Side-chain changes in a nanobody designed against ribosomal protein uS5c

The target is small ribosomal subunit protein uS5c: MQNMNEQQEQWQERVIQIRRVAKVVKGGKKLSFRVLVVVGNLNGCVGVGMGKAADVMSAVTKAVVDAKKQLINITLTPTNSIVHASQGRFSAAVVFLKPAASGSGVIAGGAVRSVMELAGIQNVLSKQLGGSNPLNNAKAALLALKSSSANAR

The starting nanobody, numbered sequentially along its chain, is: QVQLQESGGGLEQAGDSLRLSCAASGLTRSRTSSGWFRQAPGKEREFVAYISWSGSITYYTNSVKGRFTISRDNAKNTVYLQMNSLKPEDTAVYYCARIYITITTSRSETEEYWGQGTQVTVSS

Backbone model:
Amino acid sequence: MQNMNEQQEQWQERVIQIRRVAKVVKGGKKLSFRVLVVVGNLNGCVGVGMGKAADVMSAVTKAVVDAKKQLINITLTPTNSIVHASQGRFSAAVVFLKPAASGSGVIAGGAVRSVMELAGIQNVLSKQLGGSNPLNNAKAALLALKSSSANAR
Amino acid sequence: QVQLQESGGGLEQAGDSLRLSCAASGLTRSRTSSGWFRQAPGKEREFVAYISWSGSITYYTNSVKGRFTISRDNAKNTVYLQMNSLKPEDTAVYYCARIYITITTSRSETEEYWGQGTQVTVSS
């Protein structure tokens, strides 16, 4: 990846879950898809969104729009990590984050890893301490990130 | 302008295999997600398979899972659908699609590109 002249924001989206959902209606079942995405600029701004549509491609588009409505901003350390250890909770999901030294990499799995990476974090330790729901873990990770740099804001 | 061209369709017997290709031409953009759709006569177009731009995420509709494989070659700007164990109900026109999502601080915008379709016919 290349910076051109100035620090252009490099926004990315990453699909983290696709599920088929069915709704019982008169006349039978209506199939649709639910997609979870992470959107981030690789420079401290990241969000998580969900979209639902009759096909996966349309659901991704809706999920990106949804994620953009719920962005958070954090300040990264000079080593592209977080400032303070922190914990976030969303529903049954609990995510713990700890700063890590340069070269450590992103030690996270699943949805949490995607949130860290698209926030631009290159060095962090994480643990999932609660439930396994991908959406809830992504949201818990966002809350943990928010408290890791904002100190209560 | 991006244009998508499907190829590889044809007439096959049940149980056979077929590989579809979707090549992009024109000014292409990086980081596009791609998918395959199909439309049987008298039915609405239905989703078949999805692949993320990196290839790391794939998803298949239930009726083709285990039989079809979506893949991509970013150097050739081409997306493939390997169709194994073909069934008569796979008969349809197959369309490839790509989406490019442009994200800025204030908004996101989507560009959708569709191919013209390639016929796949599977006889008993």

Every structure and every effect on binding described here is a computational prediction, not a measurement.

The first mutant changes the nanobody's tyrosine 59 to lysine, isoleucine 103 to valine and serine 108 to threonine. Computed binding goes down sharply from the starting design, which is the initial reference. In that design, Tyr59 in CDR2 lies against target Ile18 and Phe33 and hydrogen-bonds to the Arg20 backbone. In CDR3, Ile103 nestles among target Trp11, Val39, Val64 and Lys68, while Ser108 grazes Val64 and Val65. The mutant cannot be placed reliably on the target. Lost hydrophobic packing is a plausible cause, but no single change can be blamed.

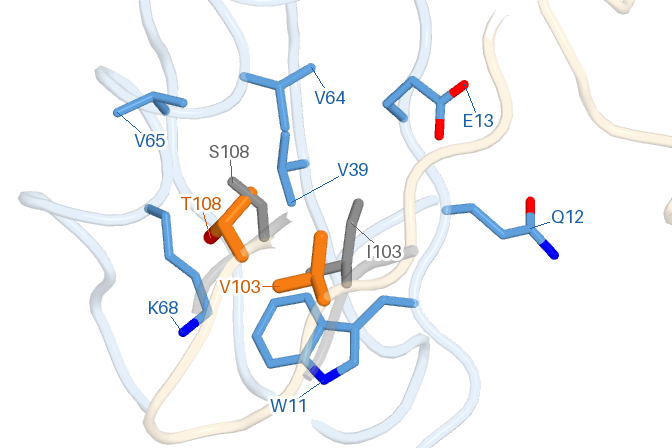
Isoleucine 103 to valine and serine 108 to threonine, with old side chains gray, new ones orange and target residues, including Trp11, Val64 and Lys68, blue. Dashes in these pictures mark polar contacts in a single prediction; a bond that most other predictions lack is treated as absent in the text.

Changing tyrosine 50 to glycine, in CDR2, sends computed binding far down. The tyrosine spans target Ile18, on a strand, and Val56, Met57 and Val60, on a helix. Glycine has no side chain to cover this nonpolar patch, which probably explains why no dependable bound arrangement emerges.

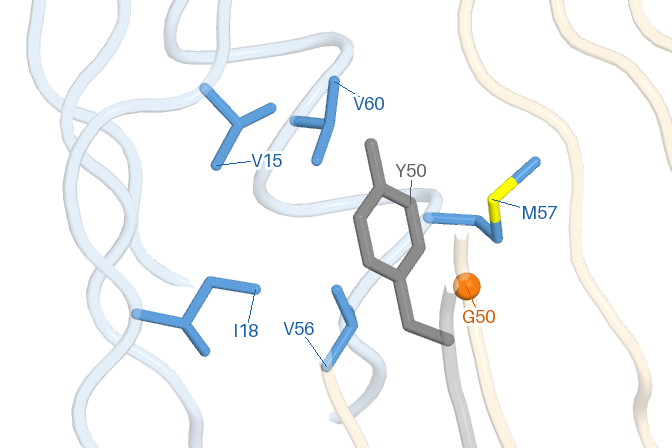
Tyrosine 50 to glycine, beside target Ile18, Val56, Met57 and Val60.

With serine 108 changed to phenylalanine, computed binding goes down. The ring presses against target Val64 and Val65, which the serine hardly reaches. An aromatic group on two valines looks chemically reasonable, so the contacts do not explain the loss.

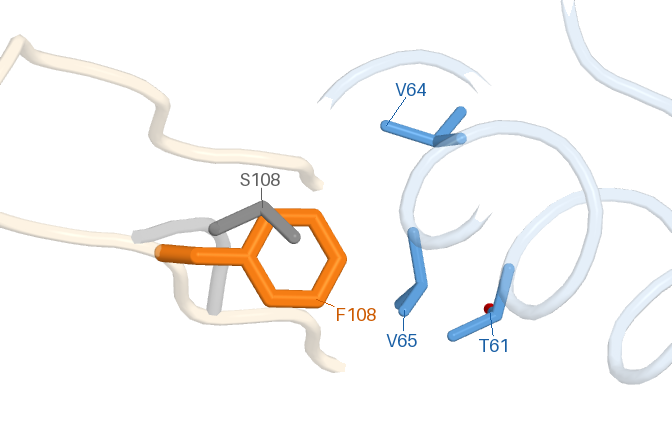
Serine 108 to phenylalanine, near target Thr61, Val64 and Val65.

The next mutant combines arginine 31 to glutamine, tyrosine 50 to isoleucine and threonine 104 to glutamate, and computed binding falls steeply. In the reference, Arg31 in CDR1 rests on target Gln12, Tyr50 covers its nonpolar patch, and the Thr104 backbone hydrogen-bonds to target Lys68. The modelled complex is too uncertain to show new contacts. Given the glycine result, loss of the Tyr50 ring is a likely contributor, although it is not isolated here.

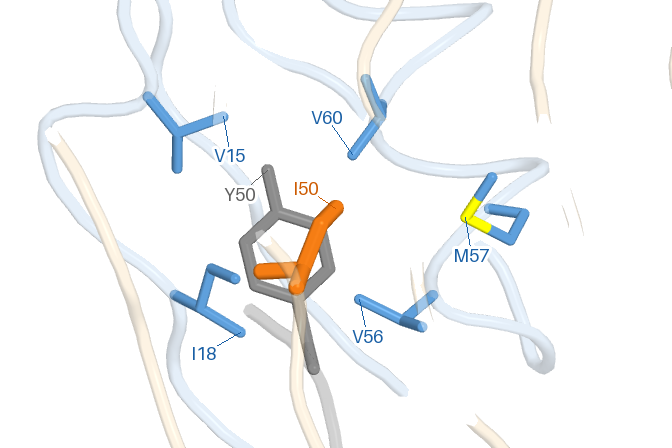
Tyrosine 50 to isoleucine, with target Val15, Ile18, Val56, Met57 and Val60.

When tyrosine 50 is changed to asparagine alone, computed binding again goes down by a large margin. The nanobody has no reliable placement, and a short polar amide is presumably a poor cover for target Ile18, Val56, Met57 and Val60. Together, the variants at this position suggest a need for a broad, largely nonpolar side chain.

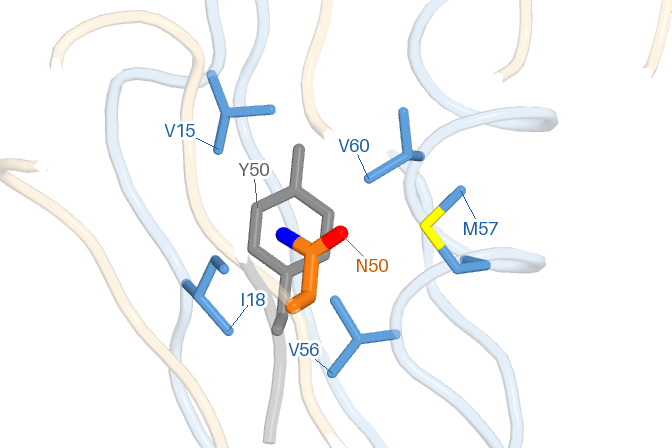
Tyrosine 50 to asparagine, facing target Ile18, Val56, Met57 and Val60.

Alanine 97 to isoleucine, at the base of CDR3, brings computed binding down. Both side chains touch target Met57, but the nanobody shifts on the target and its Thr105 loses a hydrogen bond to target Glu9. The branched side chain may need more room than this spot offers.

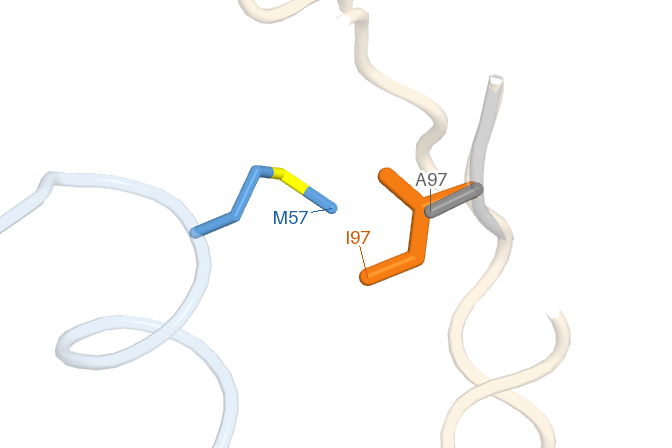
Alanine 97 to isoleucine at target Met57, with the old nanobody superimposed on the new placement.

Changing serine 34 to threonine, isoleucine 101 to valine and serine 108 to valine leaves computed binding about level. Residue 34 in CDR1 still only brushes target Met57, and residue 101 in CDR3 still meets target Glu13 and Val64. Val108 now sits against target Val64, Val65 and Lys68, and nanobody Ile57 reaches target Val15, while the bond from Thr105 to target Glu9 disappears. Gains and losses may cancel, and the changes are not kept.

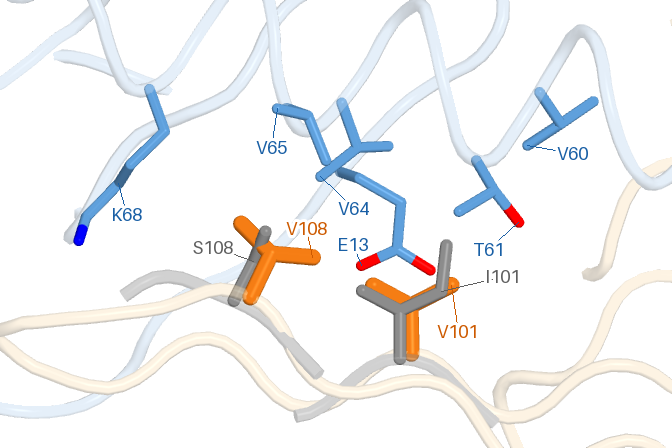
Isoleucine 101 to valine and serine 108 to valine, near target Glu13, Val64, Val65 and Lys68.

For isoleucine 103 to tyrosine, computed binding goes down. The tyrosine retains target Trp11, Val64 and Lys68 and adds a hydrogen bond to Glu13, but gives up Val39. Nanobody Thr105 also loses its hydrogen bonds to target Glu9 and Lys68. Accommodating the hydroxyl may disturb the loop by more than the new bond repays.

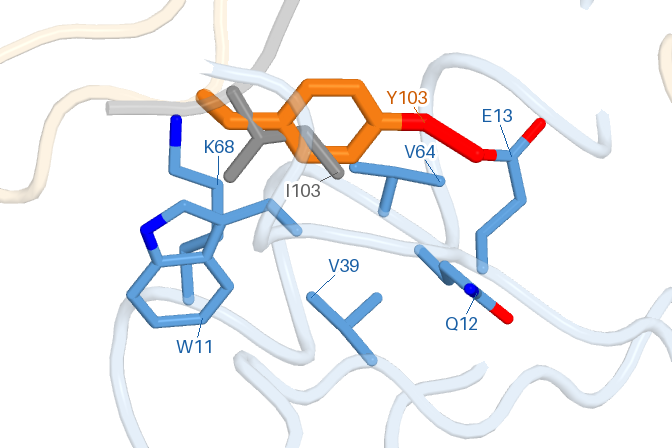
Isoleucine 103 to tyrosine, among target Trp11, Glu13, Val39, Val64 and Lys68.

Another mutant changes serine 54 to aspartate, isoleucine 99 to leucine and threonine 110 to serine. Computed binding goes up, and this mutant replaces the starting design as the reference. Residue 54 in CDR2 makes no lasting contact in either form. In CDR3, Leu99 keeps target Met57 and Val60, and Ser110 keeps target Thr61. Elsewhere, nanobody Ile57 gains contact with target Val15. Leucine's different branching may suit the helix, but such similar contacts leave the source of the gain unclear.

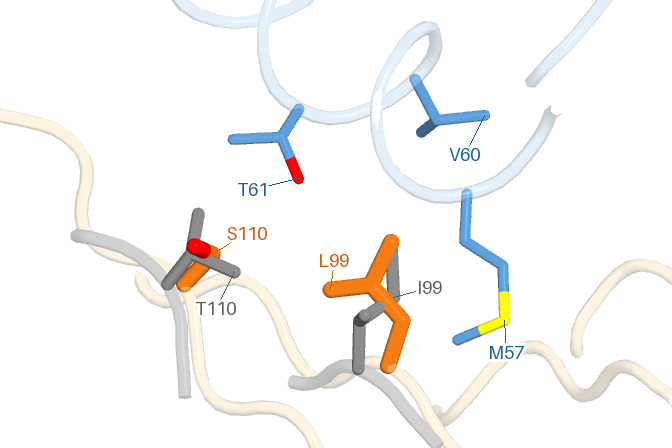
Isoleucine 99 to leucine and threonine 110 to serine, against target Met57, Val60 and Thr61.

On this background, serine 33 to histidine raises computed binding and is carried forward. The serine, in CDR1, has no stable partner, whereas the histidine hydrogen-bonds to target Glu13 and lies against both Glu13 and Val60. Its ring offers a hydrogen-bond donor and a flat face, which seems well suited to a spot where a carboxylate neighbours a valine. Nanobody Trp53 and Ile103 also gain contact with target Gln12 and Glu13, respectively, while Ala97 parts from target Met57.

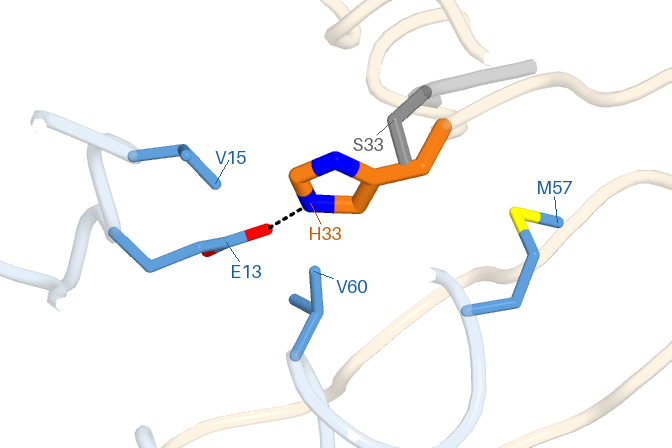
Serine 33 to histidine, with target Glu13, Val15, Met57 and Val60.

Isoleucine 57 to valine, threonine 105 to serine and serine 106 to arginine together make little difference to computed binding, and the reference stands. Val57 in CDR2 holds target Ile18 but lets go of Val15, and nanobody Asn62 picks up target Arg20. Residue 105 bonds to target Lys68 through its backbone, which serine preserves, and residue 106 only skims that lysine before and after. These CDR3 side chains thus appear to matter little.

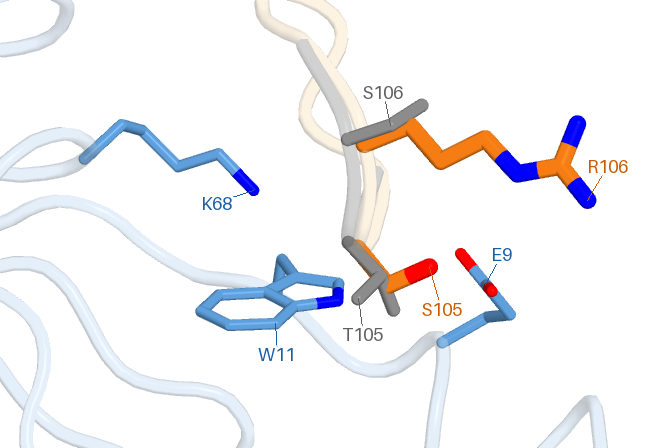
Threonine 105 to serine and serine 106 to arginine, near target Glu9, Trp11 and Lys68.

With serine 106 to arginine, arginine 107 to glycine and glutamate 109 to threonine, computed binding is essentially unchanged, and none is retained. Residue 106 loses its faint contact with target Lys68, residue 107 keeps an equally faint one, and residue 109 remains without a steady partner. This stretch of CDR3 probably tolerates altered charge because it is peripheral to the interface.

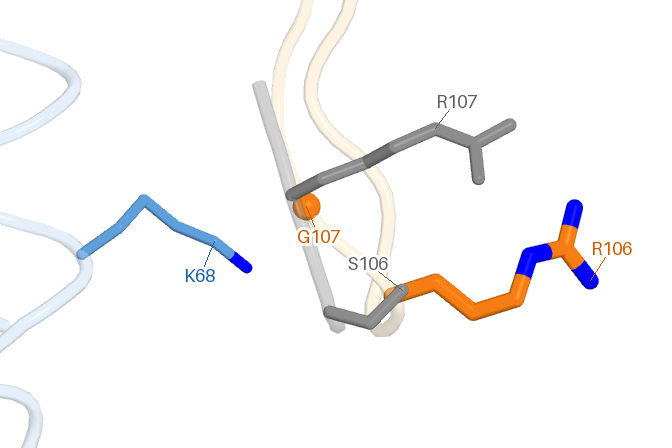
Serine 106 to arginine and arginine 107 to glycine, beside target Lys68.

Changing isoleucine 103 to phenylalanine holds computed binding roughly steady, so isoleucine stays. The ring keeps target Trp11, Glu13, Val39, Val64 and Lys68 and adds Gln12. Nanobody Arg31 gains a hydrogen bond to the target Trp11 backbone, and Asn62 touches target Arg20. The site seems to accept a ring without rewarding it. This points to the hydroxyl as tyrosine's problem, although that mutant was made on an earlier reference.

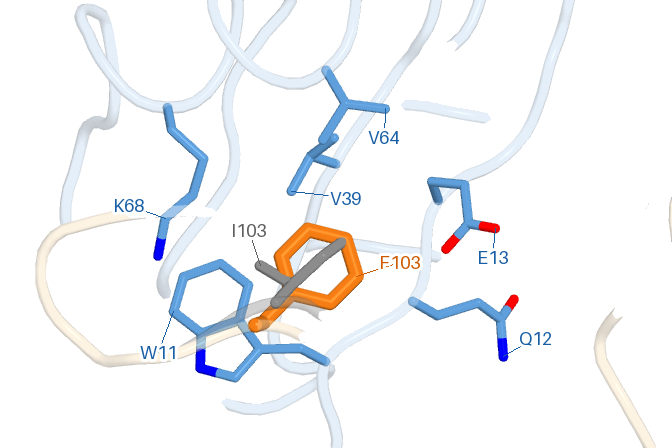
Isoleucine 103 to phenylalanine, among target Trp11, Gln12, Glu13, Val39, Val64 and Lys68.

Combining tyrosine 59 to valine, leucine 99 to tyrosine and isoleucine 103 to valine takes computed binding down. Val59 keeps target Ile18 but loses Phe33 and the bond to the Arg20 backbone. Tyr99 trades target Val60 for packing and a hydrogen bond at Thr61, and Val103 retains only target Trp11 and Lys68. Target Arg20 gains hydrogen bonds with nanobody Asn62 and the Tyr60 backbone, but also comes near the like charge of nanobody Lys65. The new polar bonds apparently fail to offset the thinner hydrophobic packing, though each change's share is unknown.

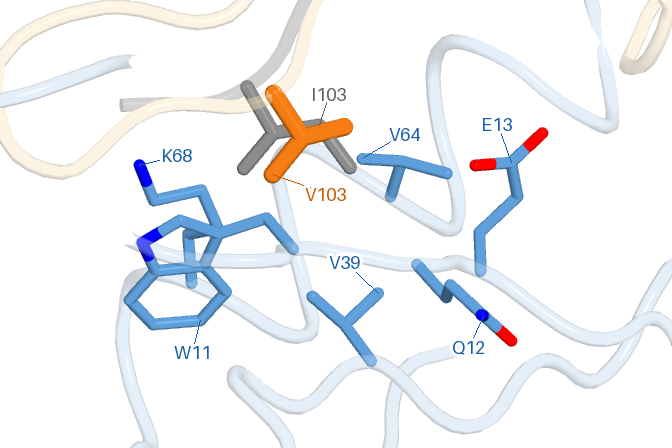
Isoleucine 103 to valine, with target Trp11, Glu13, Val39, Val64 and Lys68.

The next mutant carries serine 30 to threonine, isoleucine 57 to valine and serine 108 to valine. Computed binding goes up, making it the new reference. Residue 30 in CDR1 has no persistent contact either way. Val57 adds target Ile16 to Val15 and Ile18, and Val108 settles onto target Val64, Val65 and Lys68. Nanobody Tyr59 now leans on target Arg20, while framework Phe37 leaves target Asp55 and Met57. Closer nonpolar packing is a plausible cause, but each valine has also appeared in a neutral mutant, so the credit belongs to the combination.

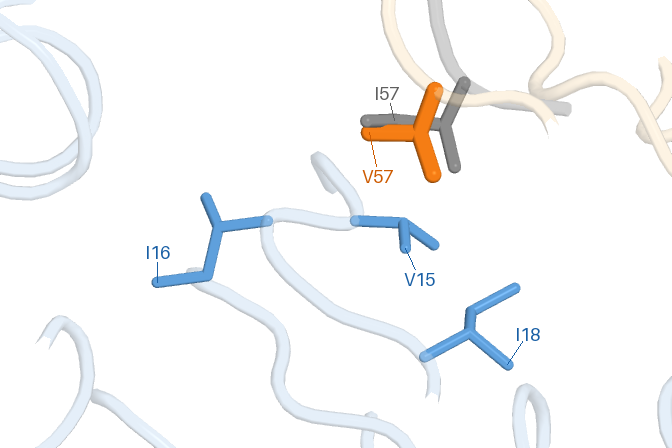
Isoleucine 57 to valine, against target Val15, Ile16 and Ile18.

After glycine 35 is changed to aspartate, serine 106 to glycine and valine 108 to glycine, computed binding goes down sharply. Asp35 in CDR1 puts a carboxylate against nonpolar target Met57. Gly108 gives up target Val64 and Val65 and, like Gly106, scarcely reaches Lys68. Nanobody Ala97 regains target Met57, but Tyr50, Val57 and Tyr59 lose target Val60, Ile16 and Arg19, respectively. A poorly solvated charge, lost packing and a more flexible loop could all contribute.

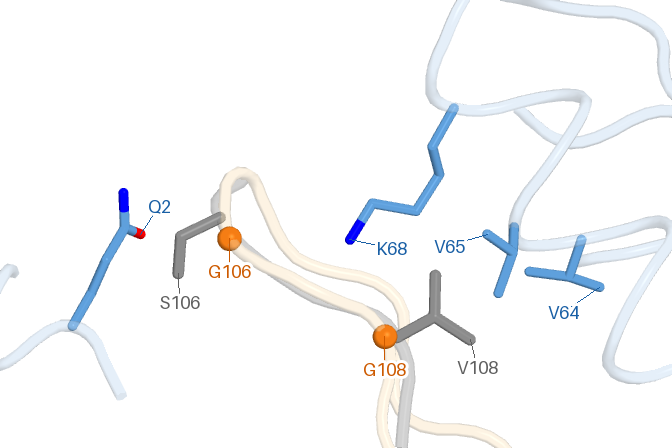
Valine 108 to glycine and serine 106 to glycine, near target Val64, Val65 and Lys68.

Threonine 104 to aspartate leaves computed binding about where it is, and the change is not adopted. Both residues hydrogen-bond to target Lys68 through the nanobody backbone, which probably explains the tolerance. The added negative charge forms no modelled salt bridge with that lysine.

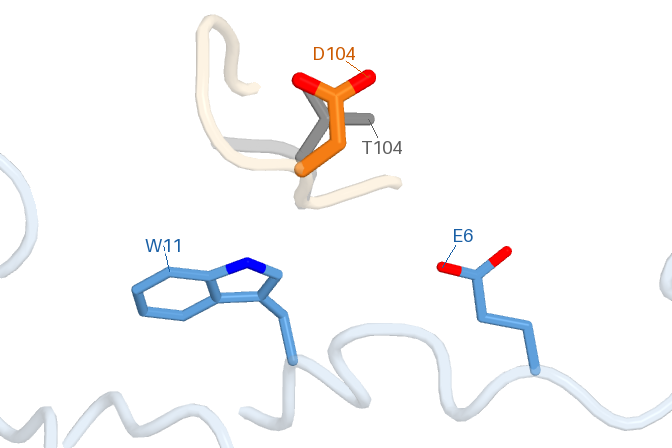
Threonine 104 to aspartate, near target Glu6 and Trp11.

The best design overall carries Thr30, His33, Asp54, Val57, Leu99, Val108 and Ser110. Its computed binding is far above that of the starting design, and its interface is predicted with confidence. Its sequence is: QVQLQESGGGLEQAGDSLRLSCAASGLTRTRTHSGWFRQAPGKEREFVAYISWDGSVTYYTNSVKGRFTISRDNAKNTVYLQMNSLKPEDTAVYYCARLYITITTSRVESEEYWGQGTQVTVSS

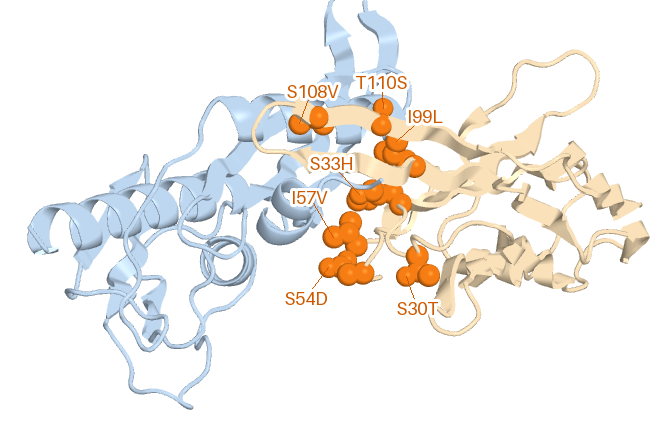
The whole final complex, with the target pale blue, the nanobody pale orange and the side chains that differ from the start as orange spheres.

The predictions favor a binder that covers the nonpolar surface shared by the target's strands and its helix from Val56 to Lys68. Tyrosine at nanobody position 50 has the clearest support, bridging target Ile18 and that helix. Tyr59 and framework Phe47 extend the aromatic cover to target Phe33, and Val57 lies along the strand. The helix is served by aliphatic CDR3 side chains: Leu99, Ile101, Ile103 and a compact Val108, with phenylalanine tolerated at 103. The best-supported polar addition is histidine at 33, paired with target Glu13. Positions 104 and 105 hold target Lys68 through their backbones and allow some freedom of side chain, as do the peripheral positions 106, 107 and 109.

The predictions disfavor small replacements for Tyr50, isoleucine at 97, tyrosine at 103 and phenylalanine at 108. Less directly, the combined mutants argue against losing the ring at 59, shortening 103, stripping the side chain from 108 or placing a charge against target Met57. Extra contacts alone do not ensure better computed binding, and a new hydrogen bond appears most useful when the main hydrophobic packing stays in place.